# Side-chain changes in a minibinder against a bacterial NTF2 fold immunity protein

The binder covered an exposed β-strand edge on its target, a bacterial NTF2 fold immunity protein domain-containing protein, along with neighbouring helices and a patch of acidic and aromatic side chains.

Target sequence: MNESIETVLNSFLMEMYKWEDNANKHIDAGTDIPNEILKQTLKEIYDKYLTDKPRKMGKLECMTVNYPPTFNPNNEKIVEIEEKGSSITVKSDVLYAGMEAQRLYKFKKQAGLWKLDNVKEFDSYDGKWYSIHI

Starting binder, 80 residues: SLPDRIYVSVSGKRYTPREAAEMVRSLRERVGLRADDGDFTFPPESEWPPEYVEAARDLPEILQSLTPAQRRELFELADQ

Co-folded model of the target and the binder:
């Protein structure tokens, strides 16, 4: 019931990694995965981990599969956890495509469970945080 | 940094950053795609060359899958 925020985040990252990695493997092998299956498996992850809100620019509406995968728990290290009122923000150091970056995961409590509301990535070029669309 | 490749589910096609950058370059030259600070605007599809509609249909999906920083990197690649 009350899993740690670290466990919740790492589980989400692992599920997203598996989803994207499995899709990439089929794409590389030249075997199609029906779009409905890709979408349904992604929706199951979202229903479990994400807040219940419209995501017009999210991955369910604009489904792409990236290589290397967008999320990989083995390439992220949690470096800060900050609780403010009804939300928790988790900062991680990430290695993506050979480049260091920082990500900020914001969780909100819904029905007694911590759910991921948004993800941002820091761009050192202009010093701003930008949304990773989920 | 940019992903090595992006697969667009609706078309079943995959793209490298160089292929996506070529689509951006072509749009800027032919149909006036505006790309500012990680944002972008597409002209009405009626203004697109017919060969571009087929070849670049996936670009909005590709751009939407990227962060603004990644779009900036892609647009810089398109300028090369």
């Amino acid at each position: 019931m009350n899993e740690s925020i670290e466990t919740v985040l790492n589980s989400f990252l692992m599920e997203m990694y598996k989803w994207e990695d499995n899709a990439n493997k089929h794409i590389d092998a030249g075997t199609d995965i029906p779009n409905e299956i890709l979408k349904q498996t992604l929706k199951e992850i979202y229903d479990k981990y994400l807040t219940d809100k419209p995501r017009k620019m999210g991955k369910l509406e604009c489904m792409t599969v990236n290589y290397p995968p967008t999320f990989n728990p083995n390439n992220e290290k949690i470096v800060e956890i900050e609780e403010k009122g009804s939300s928790i923000t988790v900062k991680s150091d990430v290695l993506y495509a050979g480049m260091e970056a920082q990500r900020l995961y914001k969780f909100k409590k819904q029905a007694g469970l911590w759910k991921l509301d948004n993800v941002k990535e820091f761009d050192s070029y202009d010093g701003k945080w930008y949304s990773i669309h989920i | 940094s940019l992903p090595d490749r992006i697969y667009v589910s609706v078309s079943g096609k995959r793209y490298t950053p160089r292929e996506a950058a070529e689509m951006v370059r072509s749009l800027r030259e032919r149909v006036g795609l505006r790309a500012d600070d990680g944002d972008f605007t597409f002209p009405p599809e009626s203004e697109w060359p017919p060969e571009y509609v087929e070849a670049a249909r996936d670009l909005p999906e590709i751009l939407q899958s990227l962060t603004p920083a990644q779009r900036r990197e892609l647009f810089e690649l398109a300028d090369q």

The binder's first strand and adjoining loop made backbone hydrogen bonds with target Met63, Val65 and Tyr67. Its second helix lay against target Met57, Cys62 and Thr64, and its third faced target Asp123, Tyr125, Asp126 and Tyr130.

All structures and binding outcomes described here were computed, not measured. Each variant was built on, and compared with, the best design so far, called the template.

## Gln64→Leu

Gln64→Leu was predicted to strengthen binding greatly. In the second helix, glutamine had rested against target Met57 and Cys62. Leucine kept both contacts and also reached target His133. A nonpolar side chain probably suited these sulfur-containing neighbours better than an amide, which is costly to remove from water. This variant became the template.

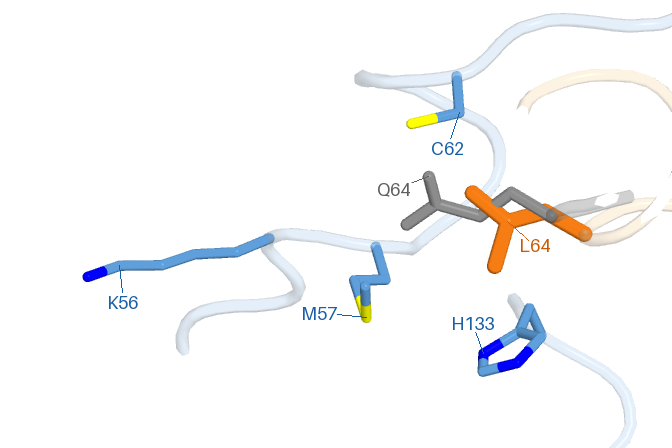
Gln64→Leu, with the old side chain gray, the new one orange, and target Lys56, Met57, Cys62 and His133 blue. The close-ups each come from a single predicted structure, whose polar contacts are dashed; some don't hold up in repeat predictions, and the text doesn't count them.

## Leu2→Glu/Ile6→Leu/Tyr7→Pro/Val8→Leu

These four changes ranked far worse, and the binder could no longer be placed reliably. In the first strand, Ile6 had contacted target Thr64 and Asn66, while Tyr7 had met target Ile27 and paired with the backbone of target Val65. Proline lacks the amide hydrogen used in strand pairing, making it a likely cause, although its effect was not isolated.

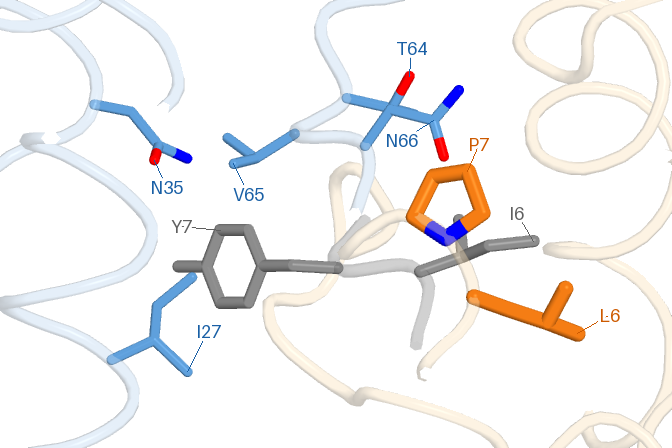
Tyr7→Pro and Ile6→Leu with target Ile27, Asn35, Thr64, Val65 and Asn66.

## Pro68→Arg

With Pro68→Arg, the modelled interaction got stronger. Proline, at the start of the third helix, had lain against target Tyr130. Arginine kept that contact, hydrogen-bonded to the same tyrosine and formed salt bridges with target Asp123 and Asp126. Its long, positive side chain appeared to complement the acidic patch. Elsewhere, binder Ser1 and Ser65 gained hydrogen bonds to target Ala97 and Asn66, respectively. The change was carried forward.

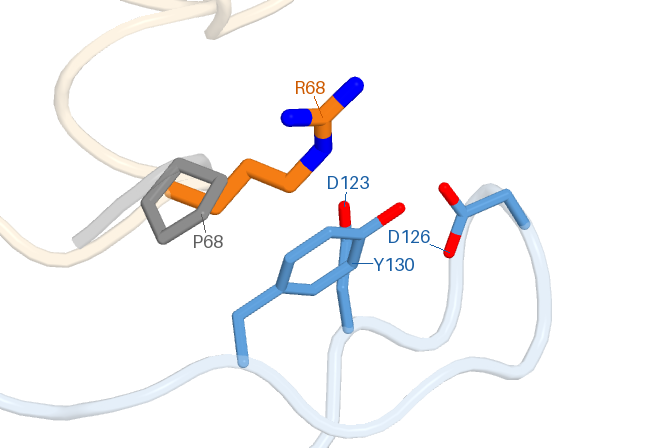
Pro68→Arg beside target Asp123, Asp126 and Tyr130.

## Pro3→Ala/Ser9→Ile

Pro3→Ala/Ser9→Ile ranked about level with the template, although the binder shifted. Loop residue Ser9 had hydrogen-bonded to target Asn35 and Met63, whereas isoleucine met target Ile27 and Val65. Position 3 lost its faint contacts, and binder Asp4 let go of target Tyr67, while binder Arg5 and Ile6 found new partners. Gains and losses apparently cancelled, and the template was retained.

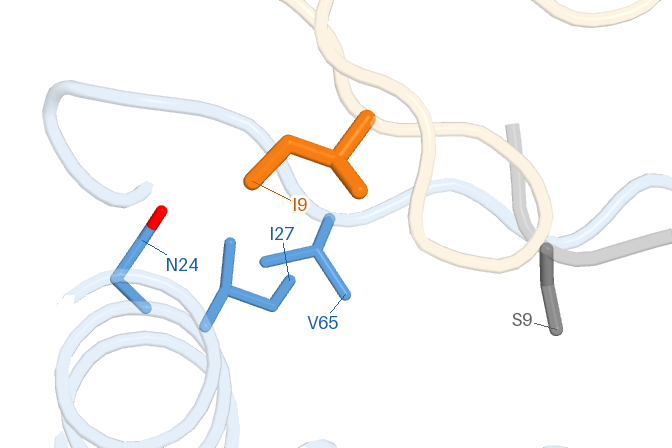
Ser9→Ile with target Asn24, Ile27 and Val65, the old binder overlaid on the new pose.

## Arg72→Val

Predicted affinity was much lower after Arg72→Val. From the third helix, arginine had formed a salt bridge with target Asp123 and leaned on target Tyr125. Valine, short and uncharged, made no lasting contact. This single change suggested that reach and positive charge mattered here, though valine's poor fit to helices may also have contributed.

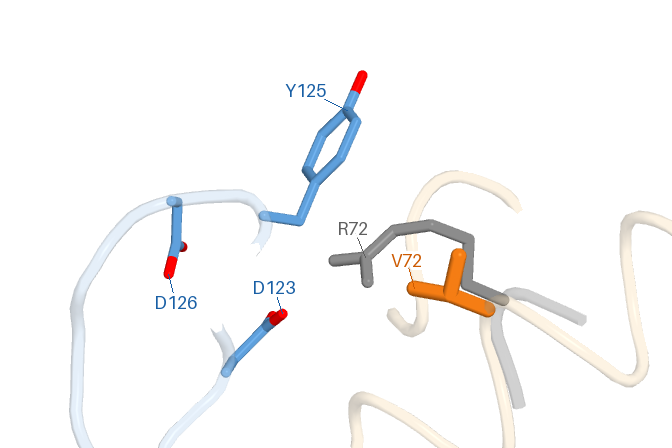
Arg72→Val near target Asp123, Tyr125 and Asp126.

## Leu2→Tyr/Val10→Asn

This pair of loop changes was predicted to weaken binding. Leu2 had grazed target Ala97, and tyrosine found no consistent partner. Asn10 brushed target Asn35, as valine had, and also target Glu61. Such marginal contacts did not explain the decline.

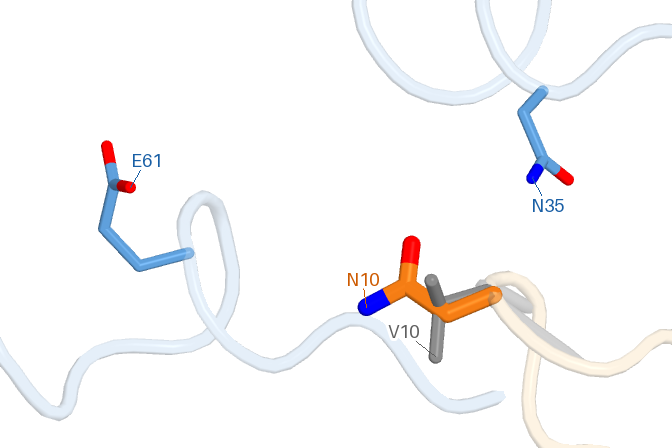
Val10→Asn with target Asn35 and Glu61.

## Ser9→Leu

Ser9→Leu left predicted binding essentially unchanged. Leucine preserved the backbone hydrogen bonds to target Asn35 and Met63, and traded serine's side-chain hydrogen bond for packing against target Asn35 and Leu38. Binder Arg14, however, lost its salt bridge with target Asp28, which may have offset the added packing.

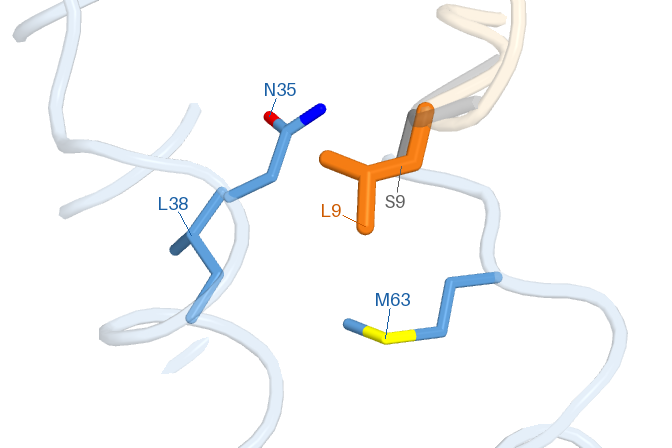
Ser9→Leu among target Asn35, Leu38 and Met63.

## Asp4→Tyr/Leu64→Thr/Gln70→Leu/Arg72→His

The variant with these four changes ranked far worse and yielded no dependable bound structure. Asp4 had paired with target Tyr67, while Gln70 had only skimmed the surface. Given the earlier single changes, losing Leu64 beside target Cys62 and Arg72 beside target Asp123 plausibly did harm, but the effects could not be separated.

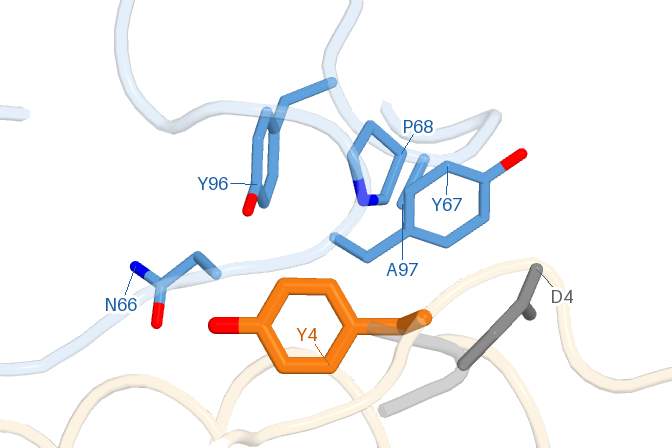
Asp4→Tyr with target Asn66, Tyr67, Pro68, Tyr96 and Ala97.

## Ser9→Val/Arg14→Asn

Predicted binding was stronger with Ser9→Val/Arg14→Asn. Valine kept serine's backbone hydrogen bonds and nestled against target Asn35, Leu38 and Met63, a partly nonpolar site. In the second strand, Asn14 gave up the salt bridge to target Asp28 and only grazed target Ile27. Leucine at position 9 had made similar contacts without benefit, so packing alone did not explain the gain, and neither change could take sole credit. Both entered the template.

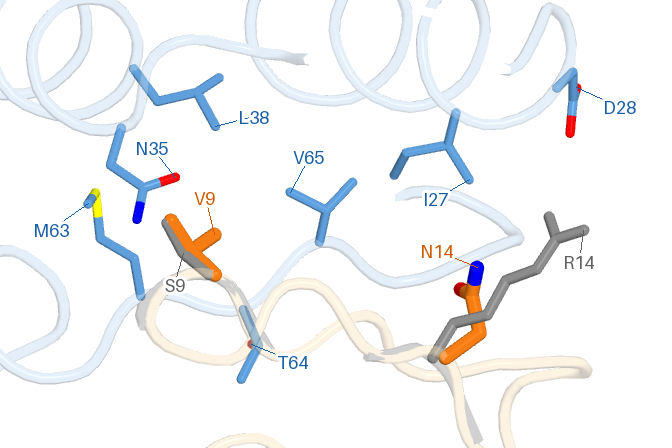
Ser9→Val/Arg14→Asn with target Ile27, Asp28, Asn35, Leu38 and Met63 through Val65.

## Ser65→Val/Arg72→Tyr

The modelled interaction got much weaker with Ser65→Val/Arg72→Tyr. In the second helix, Val65 still touched target Thr64 but lacked the hydroxyl to bond with target Asn66. Tyr72 stayed against target Tyr125 but could not form a salt bridge with target Asp123. Packing apparently could not replace these polar interactions.

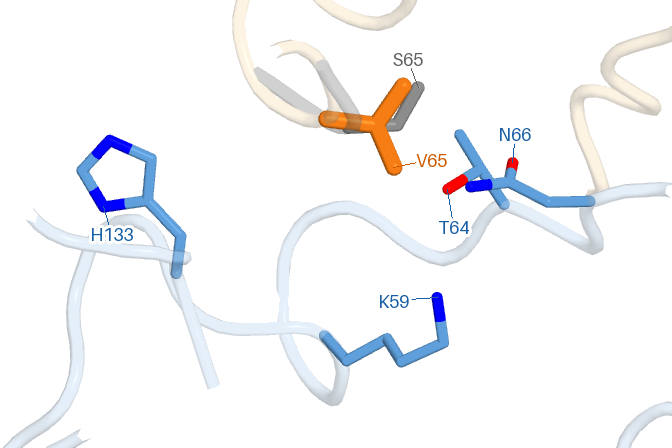
Ser65→Val beside target Lys59, Thr64, Asn66 and His133.

## Val10→Ala

Val10→Ala made little difference to predicted affinity and was not kept. Both residues merely brushed target Asn35, so this loop position seemed to have little packing to lose.

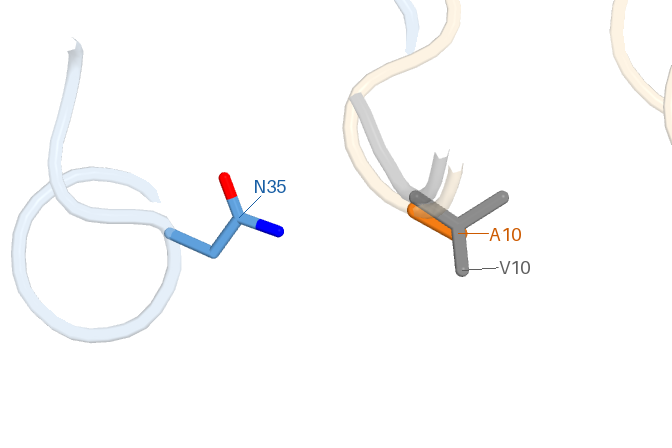
Val10→Ala next to target Asn35.

## Ser1→Arg/Asp37→Gly/Glu61→Ala/Glu73→Ala

Together, these changes ranked about the same as the template. Position 1 exchanged contact with target Met99 for a backbone hydrogen bond to target Ala97. Gly37 lost a faint contact with target Tyr125, Ala61 loosened its contact with target Cys62, and position 73 remained unengaged. Making the binder more positive in this way brought no evident advantage.

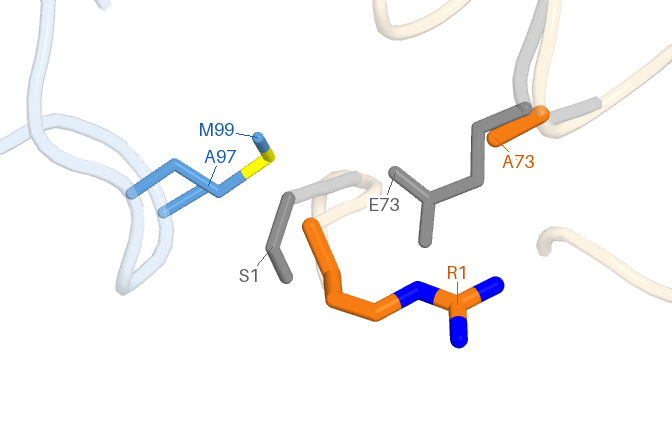
Ser1→Arg and Glu73→Ala with target Ala97 and Met99.

## Arg5→Ser

Predicted binding held steady after Arg5→Ser. This first-strand position lost its salt bridge with target Asp28 and its packing against target Tyr67, but kept its backbone hydrogen bond to that tyrosine. The arginine side chain therefore seemed dispensable, though it remained in the template.

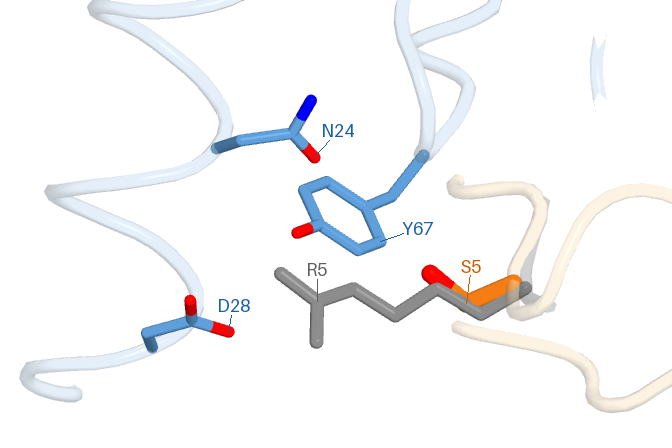
Arg5→Ser near target Asn24, Asp28 and Tyr67.

## Asp37→Val/Arg72→Tyr

Asp37→Val/Arg72→Tyr ranked worse. Loop position 37 lost only a glancing contact with target Tyr125. Tyr72 again kept the packing but forfeited the salt bridge to target Asp123, and binder Arg68 lost its polar links to target Asp126 and Tyr130. Disruption of this charged network was the likelier cause, though the changes were not tested apart.

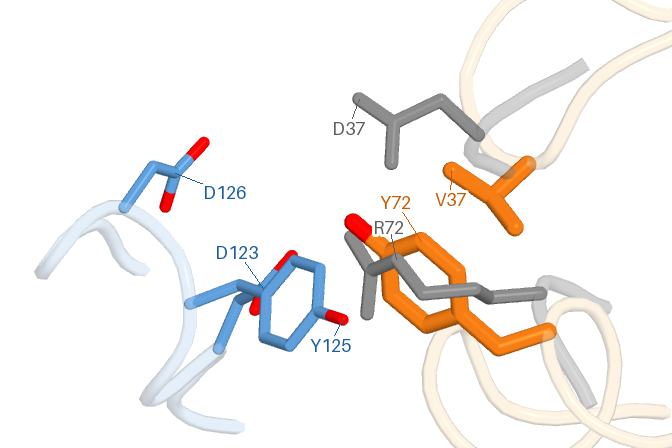
Arg72→Tyr and Asp37→Val with target Asp123, Tyr125 and Asp126.

## Arg5→Ala

Arg5→Ala was predicted to weaken binding sharply. Like serine, alanine gave up the salt bridge to target Asp28, so that loss alone could not account for the result. Unlike serine, it also lost the backbone hydrogen bond to target Tyr67, while binder Ile6 parted from target Asn66 and binder Arg68 lost its hydrogen bond to target Tyr130. Loosened strand pairing was a plausible cause, perhaps because alanine favors helices over strands.

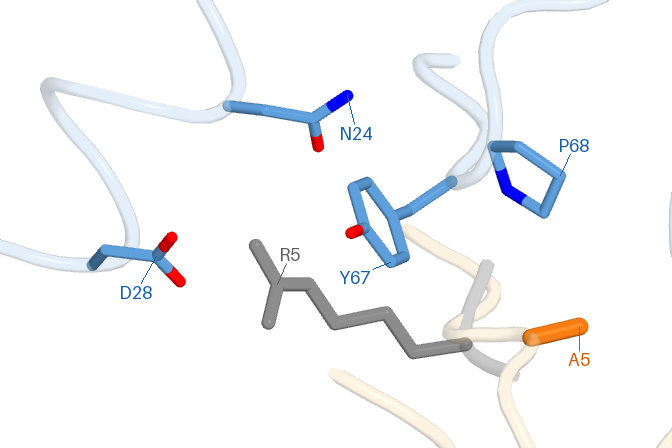
Arg5→Ala near target Asn24, Asp28, Tyr67 and Pro68.

## Glu61→Ala

On its own, Glu61→Ala left the modelled interaction about as strong as before. The binder's second-helix glutamate had rested on target Cys62, which alanine scarcely reached. New contacts may have compensated, as binder Arg5 bonded to target Asn24 and binder Thr67 met target Tyr96 and Ile132.

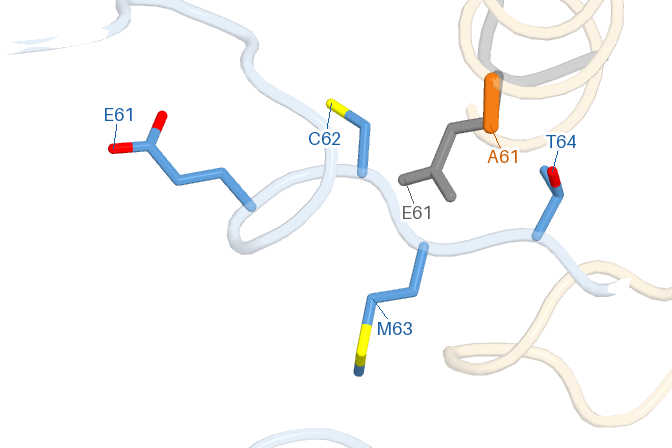
Binder Glu61→Ala with target Glu61, Cys62, Met63 and Thr64.

## Arg5→Ser/Val10→Ala/Asn14→Arg/Pro60→Leu

Predicted affinity was higher with these four changes, and all were carried forward. The restored Arg14 lay against target Ile27 and formed a salt bridge with target Asp28, the partner that position 5 gave up. Ser5 preserved the strand pairing, Ala10 stayed peripheral, and binder Leu64 lost contact with target Met57.

The changes at positions 5 and 10 had been neutral singly, which pointed to the other two or to the combination. Position 60 had no stable target contact before or after, although removing proline may have steadied the second helix.

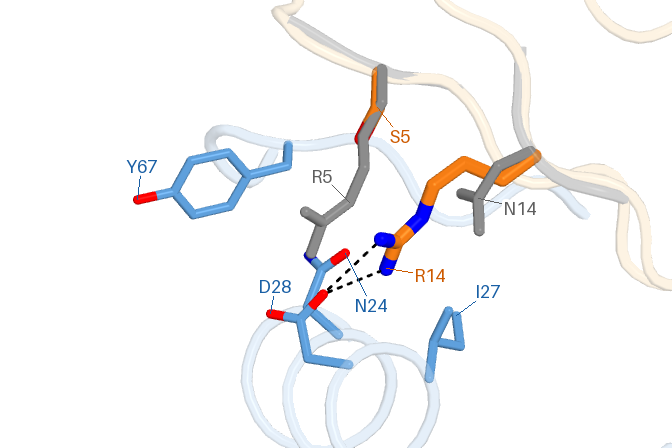
Arg5→Ser and Asn14→Arg with target Asn24, Ile27, Asp28 and Tyr67.

## Ile6→Val

Ile6→Val ranked on a par with the template and was not adopted. Both β-branched residues suit a strand, and both contacted target Thr64 and Asn66, so isoleucine's extra carbon appeared to add little.

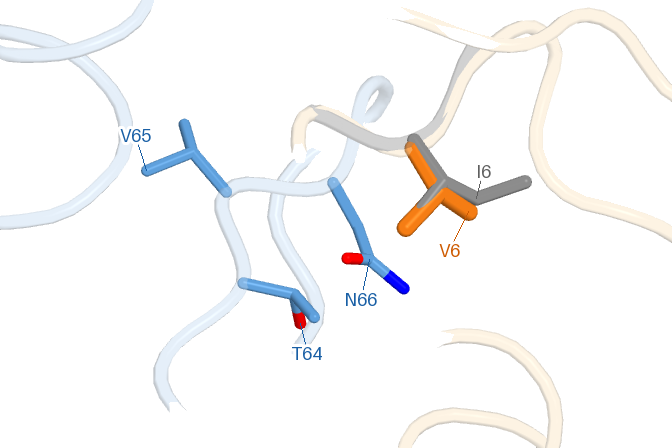
Ile6→Val beside target Thr64, Val65 and Asn66.

## The resulting design and the target's preferences

The best design overall carried Arg5→Ser/Ser9→Val/Val10→Ala/Pro60→Leu/Gln64→Leu/Pro68→Arg. It ranked far better than the starting binder, and its interface was predicted with confidence.

Final sequence: SLPDSIYVVASGKRYTPREAAEMVRSLRERVGLRADDGDFTFPPESEWPPEYVEAARDLLEILLSLTRAQRRELFELADQ

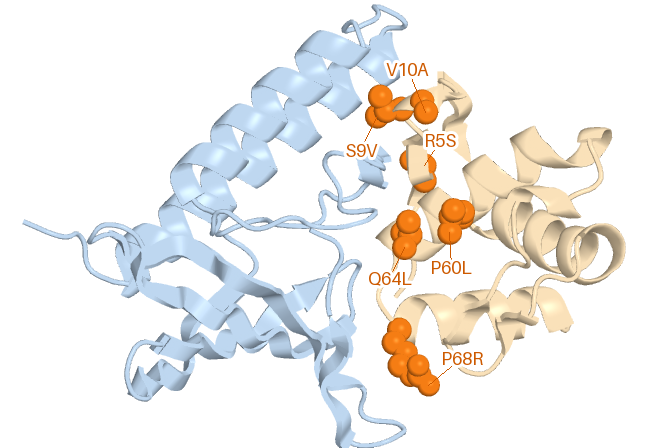
The final complex, with the target pale blue, the binder pale orange and side chains that differ from the start as orange spheres.

The predictions favored a binder whose backbone paired with the target's exposed edge through positions 4, 5, 7 and 9. Along this stretch, position 5 accepted serine or arginine, position 6 accepted isoleucine or valine, and Tyr7 covered target Ile27 and Val65. Valine at position 9, beside target Leu38, and arginine at position 14, opposite target Asp28, each belonged to a favored combination, though neither was tested alone.

In the helices, the predictions most clearly favored nonpolar leucine at position 64, against target Cys62 and His133, and long, positive arginines at positions 68 and 72, facing the patch around target Asp123. The best design also kept the small, polar Ser65 bonded to target Asn66.

The changes to avoid, by these predictions, were alanine at position 5 and replacement of Arg72, which ranked worse in every variant that included it. On the weaker evidence of combined changes, proline within the pairing strand and loss of the hydroxyl at position 65 were also disfavored.